Minibinder substitutions against a PepSY domain-containing protein

The target is a PepSY domain-containing protein from Acaryochloris marina.

Target sequence: MSSPKTHCIDCNVEILQSTYDYNCGYCGKCYKREIRKDALKKANLNANKAIEIAEKHLYGEQVGKLDADHVYFDYNERDGGRWVVSVSFGWENTDPDRFFVIIDDESEEVDIPQVL

Starting binder sequence: VRLSPDISADIFLDRDGWVNLRLRAGGRFYAFRPKSESDEEAASFLMRVARLLIRDYEERVAR

A model of the two together, with the target as the first chain:
């Protein structure tokens, strides 16, 4: 028996009916994008403000450059929202070549997670 | 080197000849290994990283 098939309501790619039903009409890729868009509606801050807060936290130490292409909002219902700002050292062969500045979306408190 | 009961930092030259930072602060561990032709430049950089991470920890504790 072949599984019934349909199409993503956004990109029109062929998907299983079960995928359609579980993802509210979207393929997996488009569903992730929609979830991220919905999460951003809950954000108090924005990417530019998160970058500004991260820059202030780095002030005076000259340890790297903010990577504006890798700023994102991470959300879950248990812990709420947080912004993840990548700071690149700019050295080709540093191990690791970056660290992250985590900013709580509600409190604006800043945290640099461990690097193993 | 232990800087306080909950902060320790070591900058050292590894067996491959690269300068490393290993920092513990408040139960967190940070390790960085820049590959620079200049040991002085790498050490100076890692000192700045250590200062940032220690300040990050101290500000978090003060909240």
């Amino acid at each position: 028996m072949s599984s019934p098939k349909t199409h993503c309501i956004d990109c029109n790619v062929e998907i299983l009916q079960s995928t359609y039903d579980y993802n509210c009409g979207y393929c997996g890729k488009c569903y992730k994008r929609e979830i991220r868009k919905d999460a951003l509606k809950k954000a108090n801050l924005n990417a530019n403000k998160a970058i500004e807060i991260a820059e202030k936290h780095l002030y005076g130490e000259q340890v790297g450059k903010l990577d504006a292409d890798h700023v994102y909002f991470d959300y879950n219902e248990r812990d709420g929202g947080r912004w993840v700002v990548s700071v690149s050292f700019g050295w080709e062969n540093t191990d690791p070549d970056r660290f992250f500045v985590i900013i709580d979306d509600e409190s604006e408190e800043v945290d640099i997670p461990q690097v193993l | 080197v232990r800087l306080s009961p909950d902060i320790s930092a070591d900058i050292f030259l590894d067996r491959d000849g690269w300068v490393n930072l290993r920092l513990r602060a408040g139960g967190r561990f940070y390790a960085f290994r820049p590959k620079s032709e200049s040991d002085e430049e790498a050490a100076s950089f890692l000192m700045r990283v250590a200062r940032l991470l220690i300040r990050d920890y101290e500000e978090r504790v003060a909240r």

All structures and effects on binding described here come from computation, not measurement.

Round 1. With D56E, the binder is predicted to bind more loosely. Asp56, on the binder's helix, hydrogen bonds to target His57 and packs against it and Ile112, close to the like charge of target Asp111. Glutamate keeps the packing and the unfavorable charge but loses the hydrogen bond, probably because its extra carbon misplaces the carboxylate. The starting binder remains the working design.

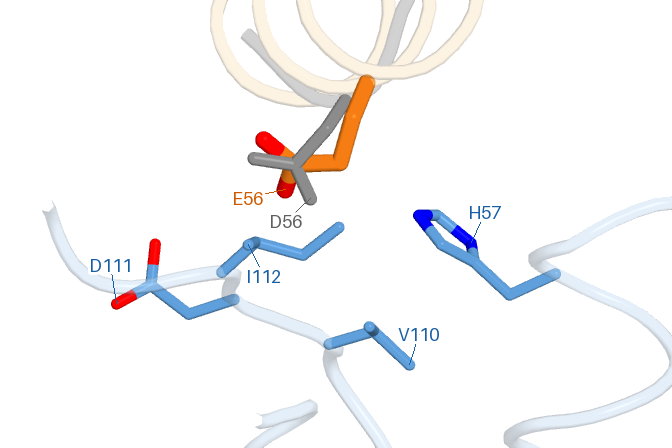
D56E beside target His57, Asp111 and Ile112, with the old side chain gray, the new one orange and target residues blue. These views use one predicted model apiece and draw its polar contacts as dashes; the discussion ignores those that don't recur across predictions.

Round 2. Were the binder to take on R48N/D56L, the predicted result would be a large loss of binding. Helix residue Arg48 hydrogen bonds to the backbone of target Glu61 and Gln62, which the shorter asparagine might not reach, and leucine cannot replace the hydrogen bond from Asp56 to target His57. The variant has no reliable modelled placement, so neither explanation can be checked. Both substitutions are dropped.

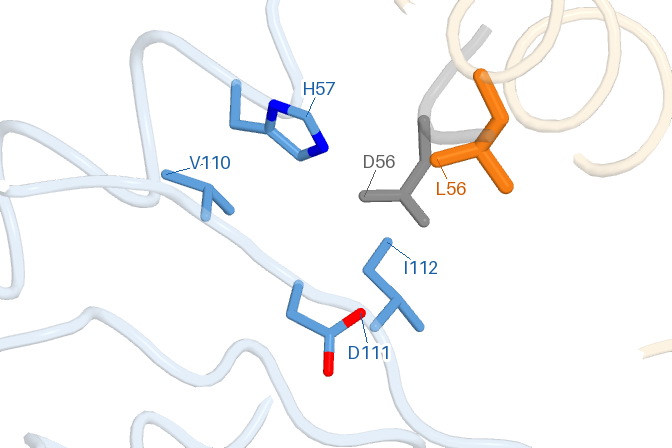
D56L overlaid on the earlier pose, near target His57, Asp111 and Ile112.

Round 3. The change is Y30V/E41L, and the computed hold on the target is much looser. Tyr30, on the binder's fourth strand, lies along target Ile112 through Val115 and hydrogen bonds to the Ile112 backbone; helix residue Glu41 rests against target Trp91. Valine lacks tyrosine's broad ring and hydroxyl, but the bound arrangement is uncertain and the two effects cannot be separated. Neither is kept.

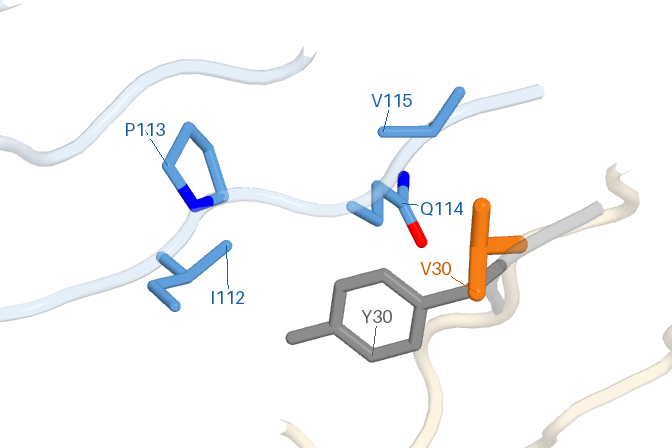
Y30V overlaid on the earlier pose, with target Ile112, Pro113, Gln114 and Val115.

Round 4. F32Q is predicted to make the binder bind far more loosely, and it is rejected. Phe32, on the same strand, sits against target Phe89, Pro96 and Val115. No dependable pose emerges for the variant, but a polar amide is plausibly a poor substitute for an aromatic ring on this hydrophobic patch.

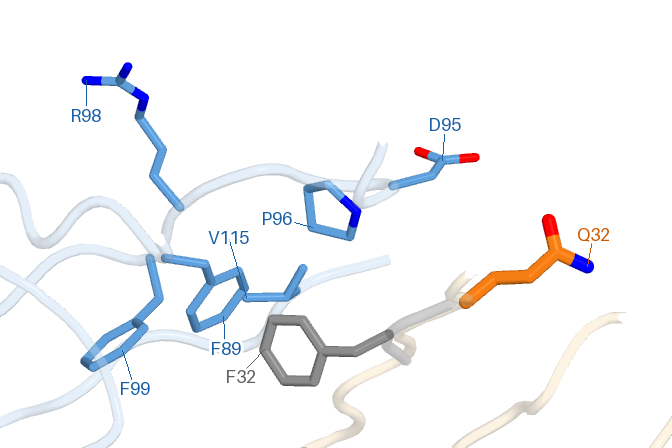
F32Q overlaid on the earlier pose, among target Phe89, Pro96, Phe99 and Val115.

Round 5. Taking on R33Y/R51K would leave predicted binding about the same. Binder strand position 33 keeps its backbone hydrogen bond with target Asp95, and tyrosine adds packing and another hydrogen bond there. On the helix, Lys51 touches target Glu61 without the salt bridge that Arg51 makes. The gain and loss may cancel, or both may be minor. The working design stays as it is.

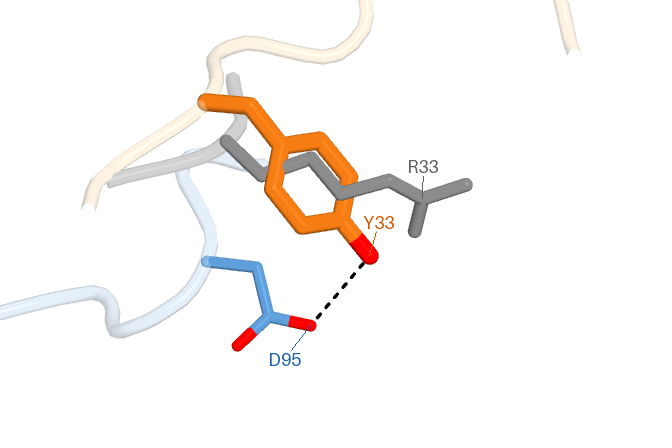
R33Y next to target Asp95.

Round 6. The substitution is F32A, and the modelled grip is far weaker. Where the binder's phenylalanine covers target Phe89, Pro96 and Val115, alanine only grazes Asp95 and Pro96. Together with the glutamine result, this suggests that the site needs bulk as well as hydrophobic character. Phe32 stays.

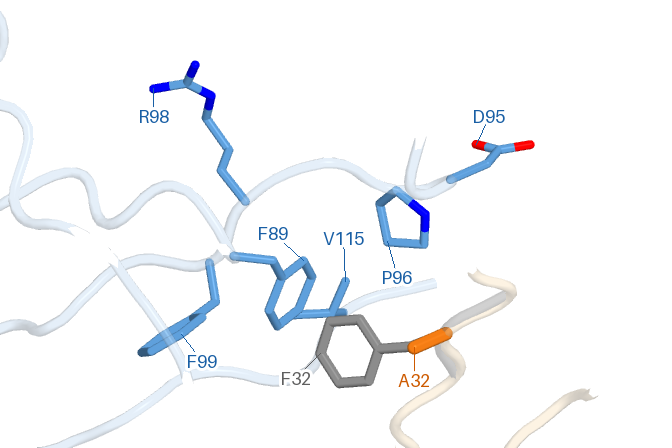
F32A among target Phe89, Asp95, Pro96 and Val115.

Round 7. With R48P/V61A, the binder is predicted to bind more tightly. Pro48 packs against target Val63, giving up arginine's hydrogen bonds to the backbone of target Glu61 and Gln62. Binder position 61, near the end of the helix, makes no lasting contact as valine or alanine, although nearby Arg63 gains a salt bridge with target Glu109. Proline usually strains a helix, and the contacts do not establish which substitution helps. Both enter the working design.

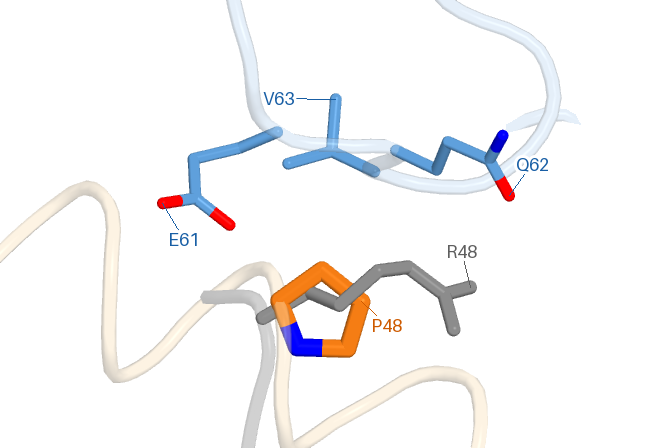
R48P beside target Glu61, Gln62 and Val63.

Round 8. Were the working design to take on P34N, the expected result would be improved binding. Pro34, at the end of the binder's fourth strand, packs against target Trp91 and Thr94. Asparagine instead hydrogen bonds to Thr94 and the backbone of Glu92 and Asn93 in that target loop.

Around it, binder Arg33 gains a salt bridge with target Asp95, while the Lys35 backbone hydrogen bonds to target Asn93 and Trp18 packs against it. This polar network appears to outweigh the packing that binder Ser36 and Glu41 lose with target Trp91. P34N is carried forward.

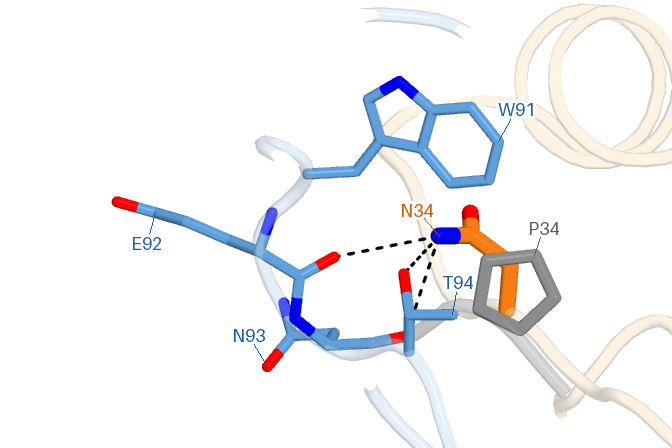
P34N against target Trp91, Glu92, Asn93 and Thr94.

Round 9. The change is F29E, and the predicted hold is neither tighter nor looser. Glutamate preserves this binder strand position's backbone hydrogen bonds to target Gln114 and Val115, and still touches Leu116. The backbone seems to do most of the work here, so the ring is dispensable. The working design retains Phe29.

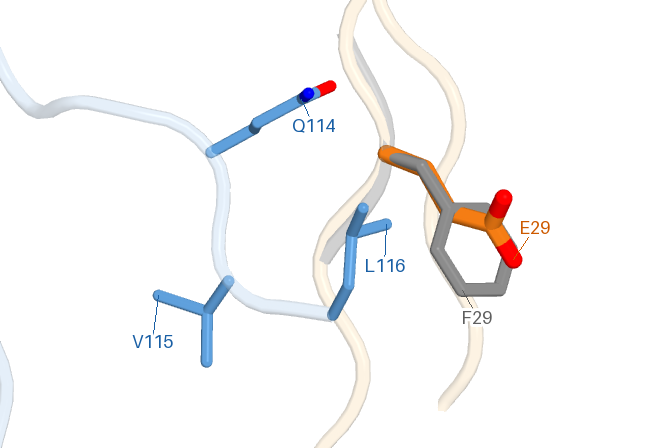
F29E alongside target Gln114, Val115 and Leu116.

Round 10. R60L gives a binder that is modelled to bind more loosely. Arg60, late in the binder's helix, forms a salt bridge with target Asp111, whereas leucine finds no stable partner. The positive charge may also offset the repulsion between that aspartate and binder Asp56. Arg60 is kept.

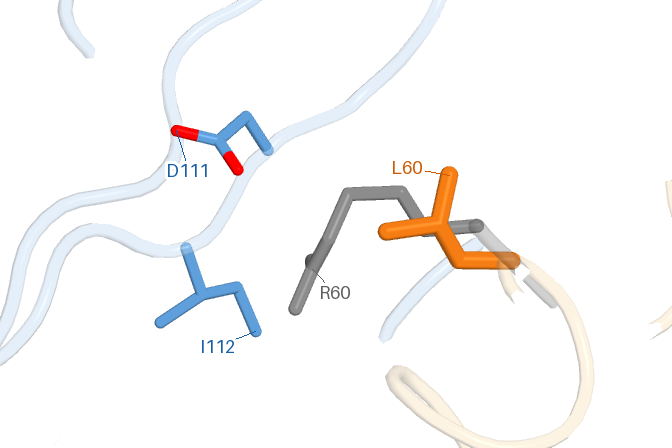
R60L near target Asp111 and Ile112.

Round 11. Were the binder to take on P48R, predicted binding would improve. In the current pose, both proline and the restored arginine only brush target Glu61, Gln62 and Val63, with arginine also grazing Glu92. Binder Phe45 trades target Trp91 for Val63 and Phe89, and binder Phe32 trades target Phe99 for Thr94.

A more regular helix, or a positive charge near two target glutamates, could explain the gain. The result also hints that V61A supplied the benefit in round 7, though P34N has since changed the setting. The working design now has Arg48 again, with Asn34 and Ala61.

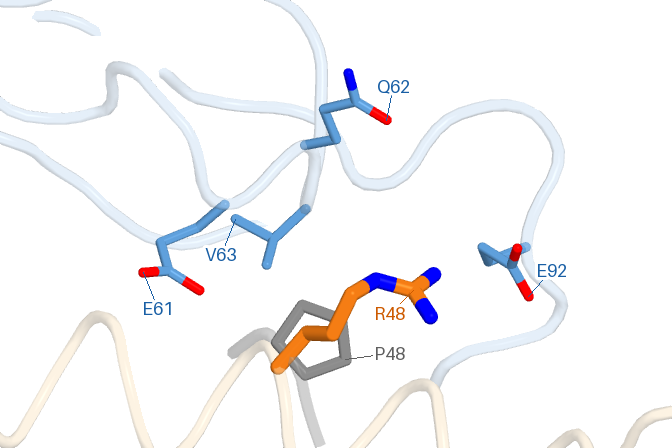
P48R near target Glu61, Gln62, Val63 and Glu92.

Round 12. The substitutions are F29Y/F32M, and the computed hold is much looser. Binder Tyr29 reproduces phenylalanine's contacts with target Gln114 through Leu116. Met32 still reaches target Phe89, Thr94 and Pro96 but misses Val115, and binder Tyr30 loses its packing on target Ile112. The strand may be less well seated, although this pair alone cannot show which substitution is responsible. Both are discarded.

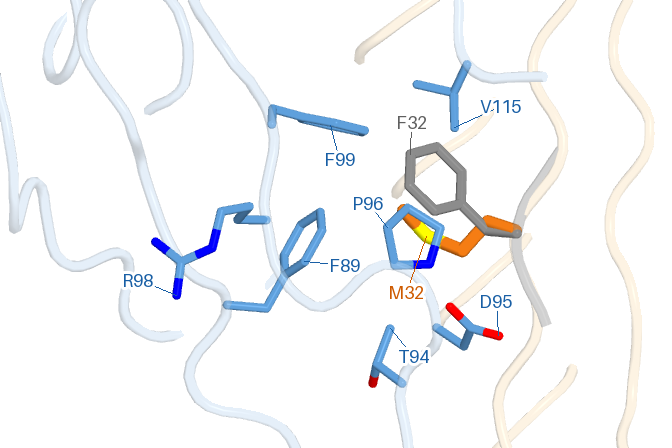
F32M among target Phe89, Thr94, Pro96 and Val115.

Round 13. With L52V, the binder is predicted to bind about as well as the working design. Helix residue Leu52 packs against target Leu58, Glu61 and Phe99; valine keeps the first two and exchanges Phe99 for Val63. Binder Phe32 picks up the Phe99 contact, which may be why a smaller hydrophobic residue is tolerated. The substitution is not adopted.

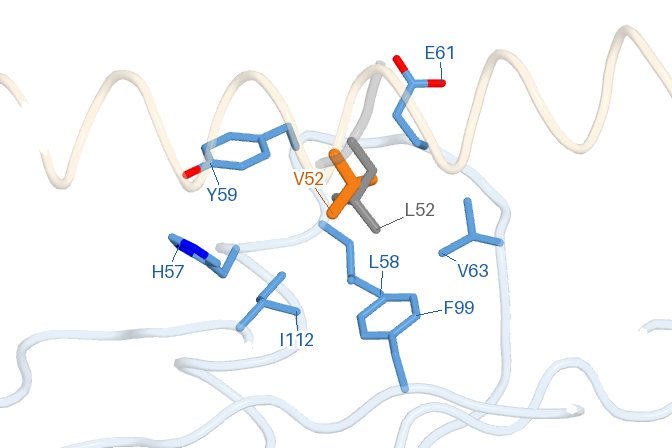
L52V near target Leu58, Glu61, Val63 and Phe99.

Round 14. Taking on R33Y alone would bring a large predicted loss of binding. Binder Arg33 now packs against target Asp95 and forms a salt bridge with it, and tyrosine retains only the backbone hydrogen bond. In round 5, where the same substitution accompanied R51K, there was no such bridge to lose. Arginine's value thus seems to depend on the arrangement that arrives with Asn34, and it stays.

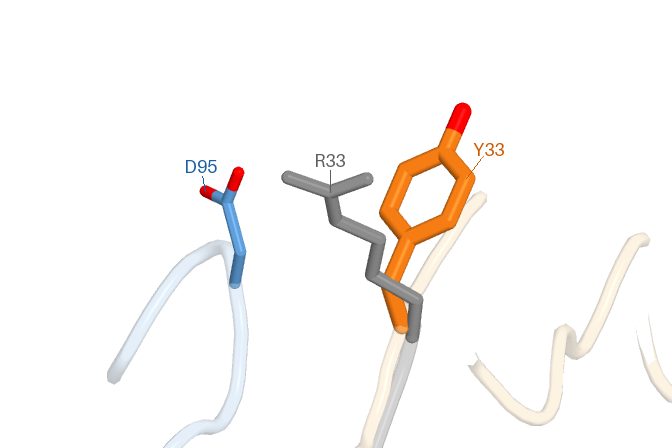
R33Y beside target Asp95.

Round 15. The change is W18S/F29Y, and the expected hold on the target is looser. Trp18, on the binder's third strand, lies against target Asn93 and Asp95, which the small serine no longer steadily touches. Tyr29 again matches phenylalanine's contacts. Lost tryptophan packing is the visible explanation, but a cost from F29Y cannot be excluded. Neither is carried forward.

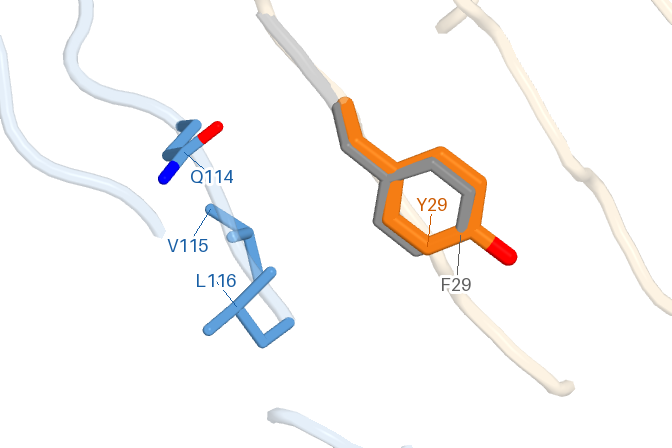
F29Y alongside target Gln114, Val115 and Leu116.

Round 16. With N34Y/K35T, the binder is predicted to bind more loosely. Tyr34 packs against target Trp91, Asn93 and Thr94 but gives up asparagine's hydrogen bonds to Thr94 and the Asn93 backbone. Thr35, in the following binder loop, keeps the backbone bond with target Asn93 and adds contact there. As in round 8, hydrogen bonding at position 34 appears more useful than packing, though the pairing leaves this uncertain. Both are dropped.

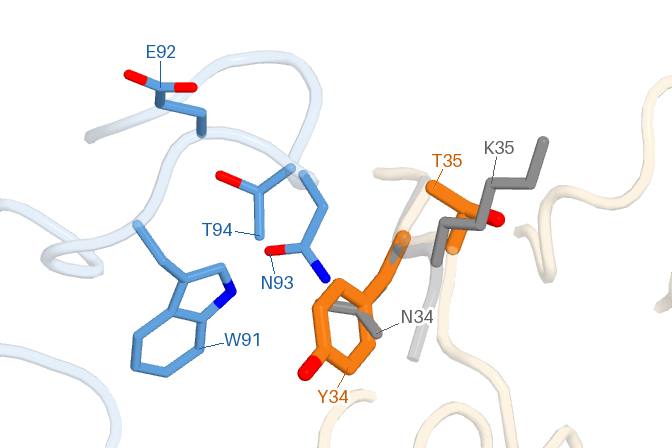
N34Y/K35T against target Trp91, Glu92, Asn93 and Thr94.

Round 17. Were the binder to take on F32M alone, the modelled result would be a loss of binding. Methionine again touches target Phe89, Thr94 and Pro96 but not Val115. A flexible hydrophobic chain seems to replace the ring only partly. The loss is smaller than in round 12, suggesting that F29Y adds a cost there which its own contacts do not explain. Phe32 remains.

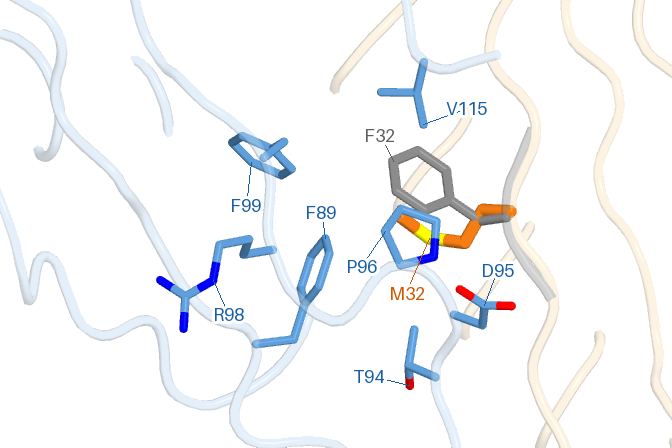
F32M near target Phe89, Thr94, Pro96 and Val115.

Round 18. The substitution is L52Y, and the predicted grip is weaker. Tyrosine keeps leucine's contacts, adds target Tyr59, Val63 and Ile112, and hydrogen bonds to the target His57 backbone. However, binder Tyr30 loses its packing on target Ile112 and Pro113, and binder Arg28 loses its packing on target Gln114. Since the smaller valine is tolerated, the ring probably crowds the neighboring strand. Leu52 is retained.

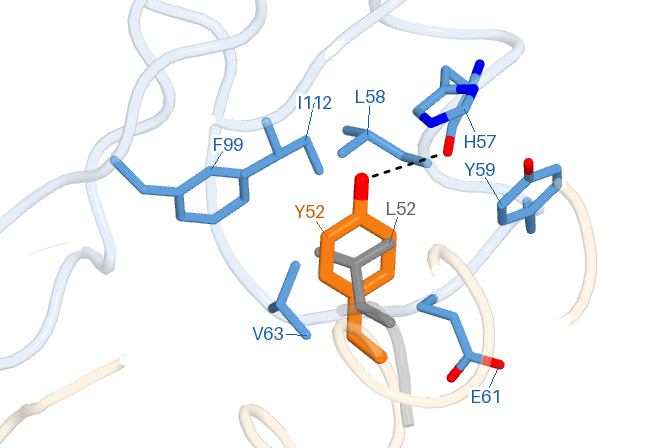
L52Y among target His57, Leu58, Tyr59, Val63, Phe99 and Ile112.

Round 19. With Y30R, the binder is predicted to bind far more loosely. Arginine hydrogen bonds to the backbone of target Ile112 and Pro113, but of tyrosine's packing partners it keeps only Gln114. Binder Phe29 and Ala31 also lose their backbone hydrogen bonds with target Val115, suggesting that the ring holds the strand against the target's tail. The substitution is rejected.

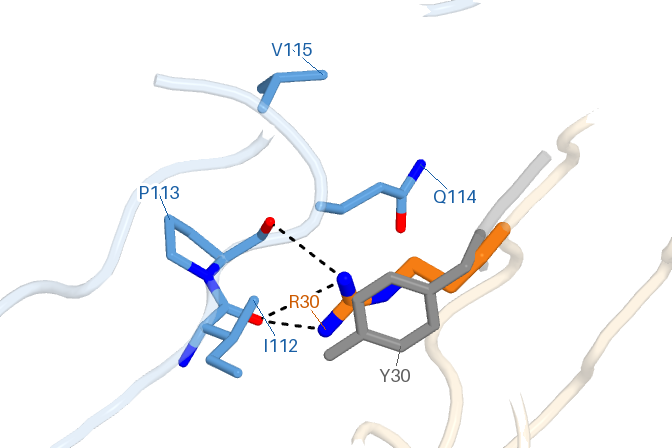
Y30R along target Ile112, Pro113, Gln114 and Val115.

The best design overall is the working design from round 11, which differs from the start by P34N/V61A. Its interface is modelled with confidence, and it is predicted to bind far better than the starting binder.

Final binder sequence: VRLSPDISADIFLDRDGWVNLRLRAGGRFYAFRNKSESDEEAASFLMRVARLLIRDYEERAAR

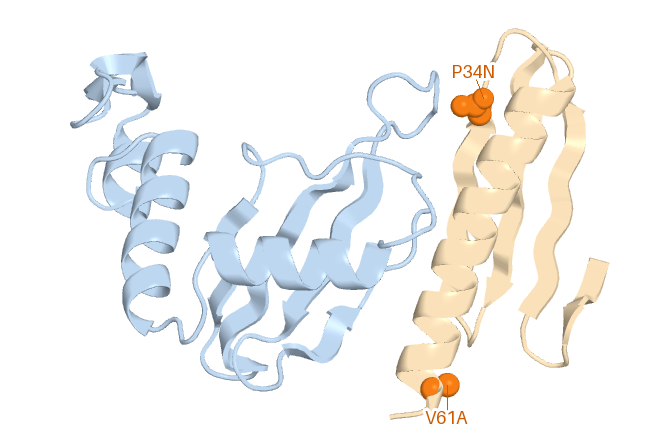
The final complex, with the target pale blue, the binder pale orange and the P34N/V61A side chains as orange spheres.

The predictions favor a binder strand that makes backbone hydrogen bonds with target Val115 and Asp95 and carries two aromatic anchors: Tyr30 along target Ile112 through Val115, and Phe32 against target Phe89, Pro96 and Val115. Every variant replacing either ring has weaker predicted binding. Binder position 29 accepts glutamate, although tyrosine may carry a cost.

At the target loop from Glu92 to Asp95, the predictions favor a small hydrogen-bonding side chain, Asn34, together with a positive Arg33 and probably the broad ring of Trp18. On the binder's helix, they favor leucine or valine at 52, the short Asp56 for target His57, and Arg60 opposite target Asp111. Arginine is preferred to proline at 48, and Ala61 is retained although its contribution is unexplained.

The changes to avoid are those that remove the aromatic anchors, break the salt bridges to target Asp95 or Asp111, lengthen Asp56, or put a bulky ring at binder position 52, even when the new side chain touches more of the target.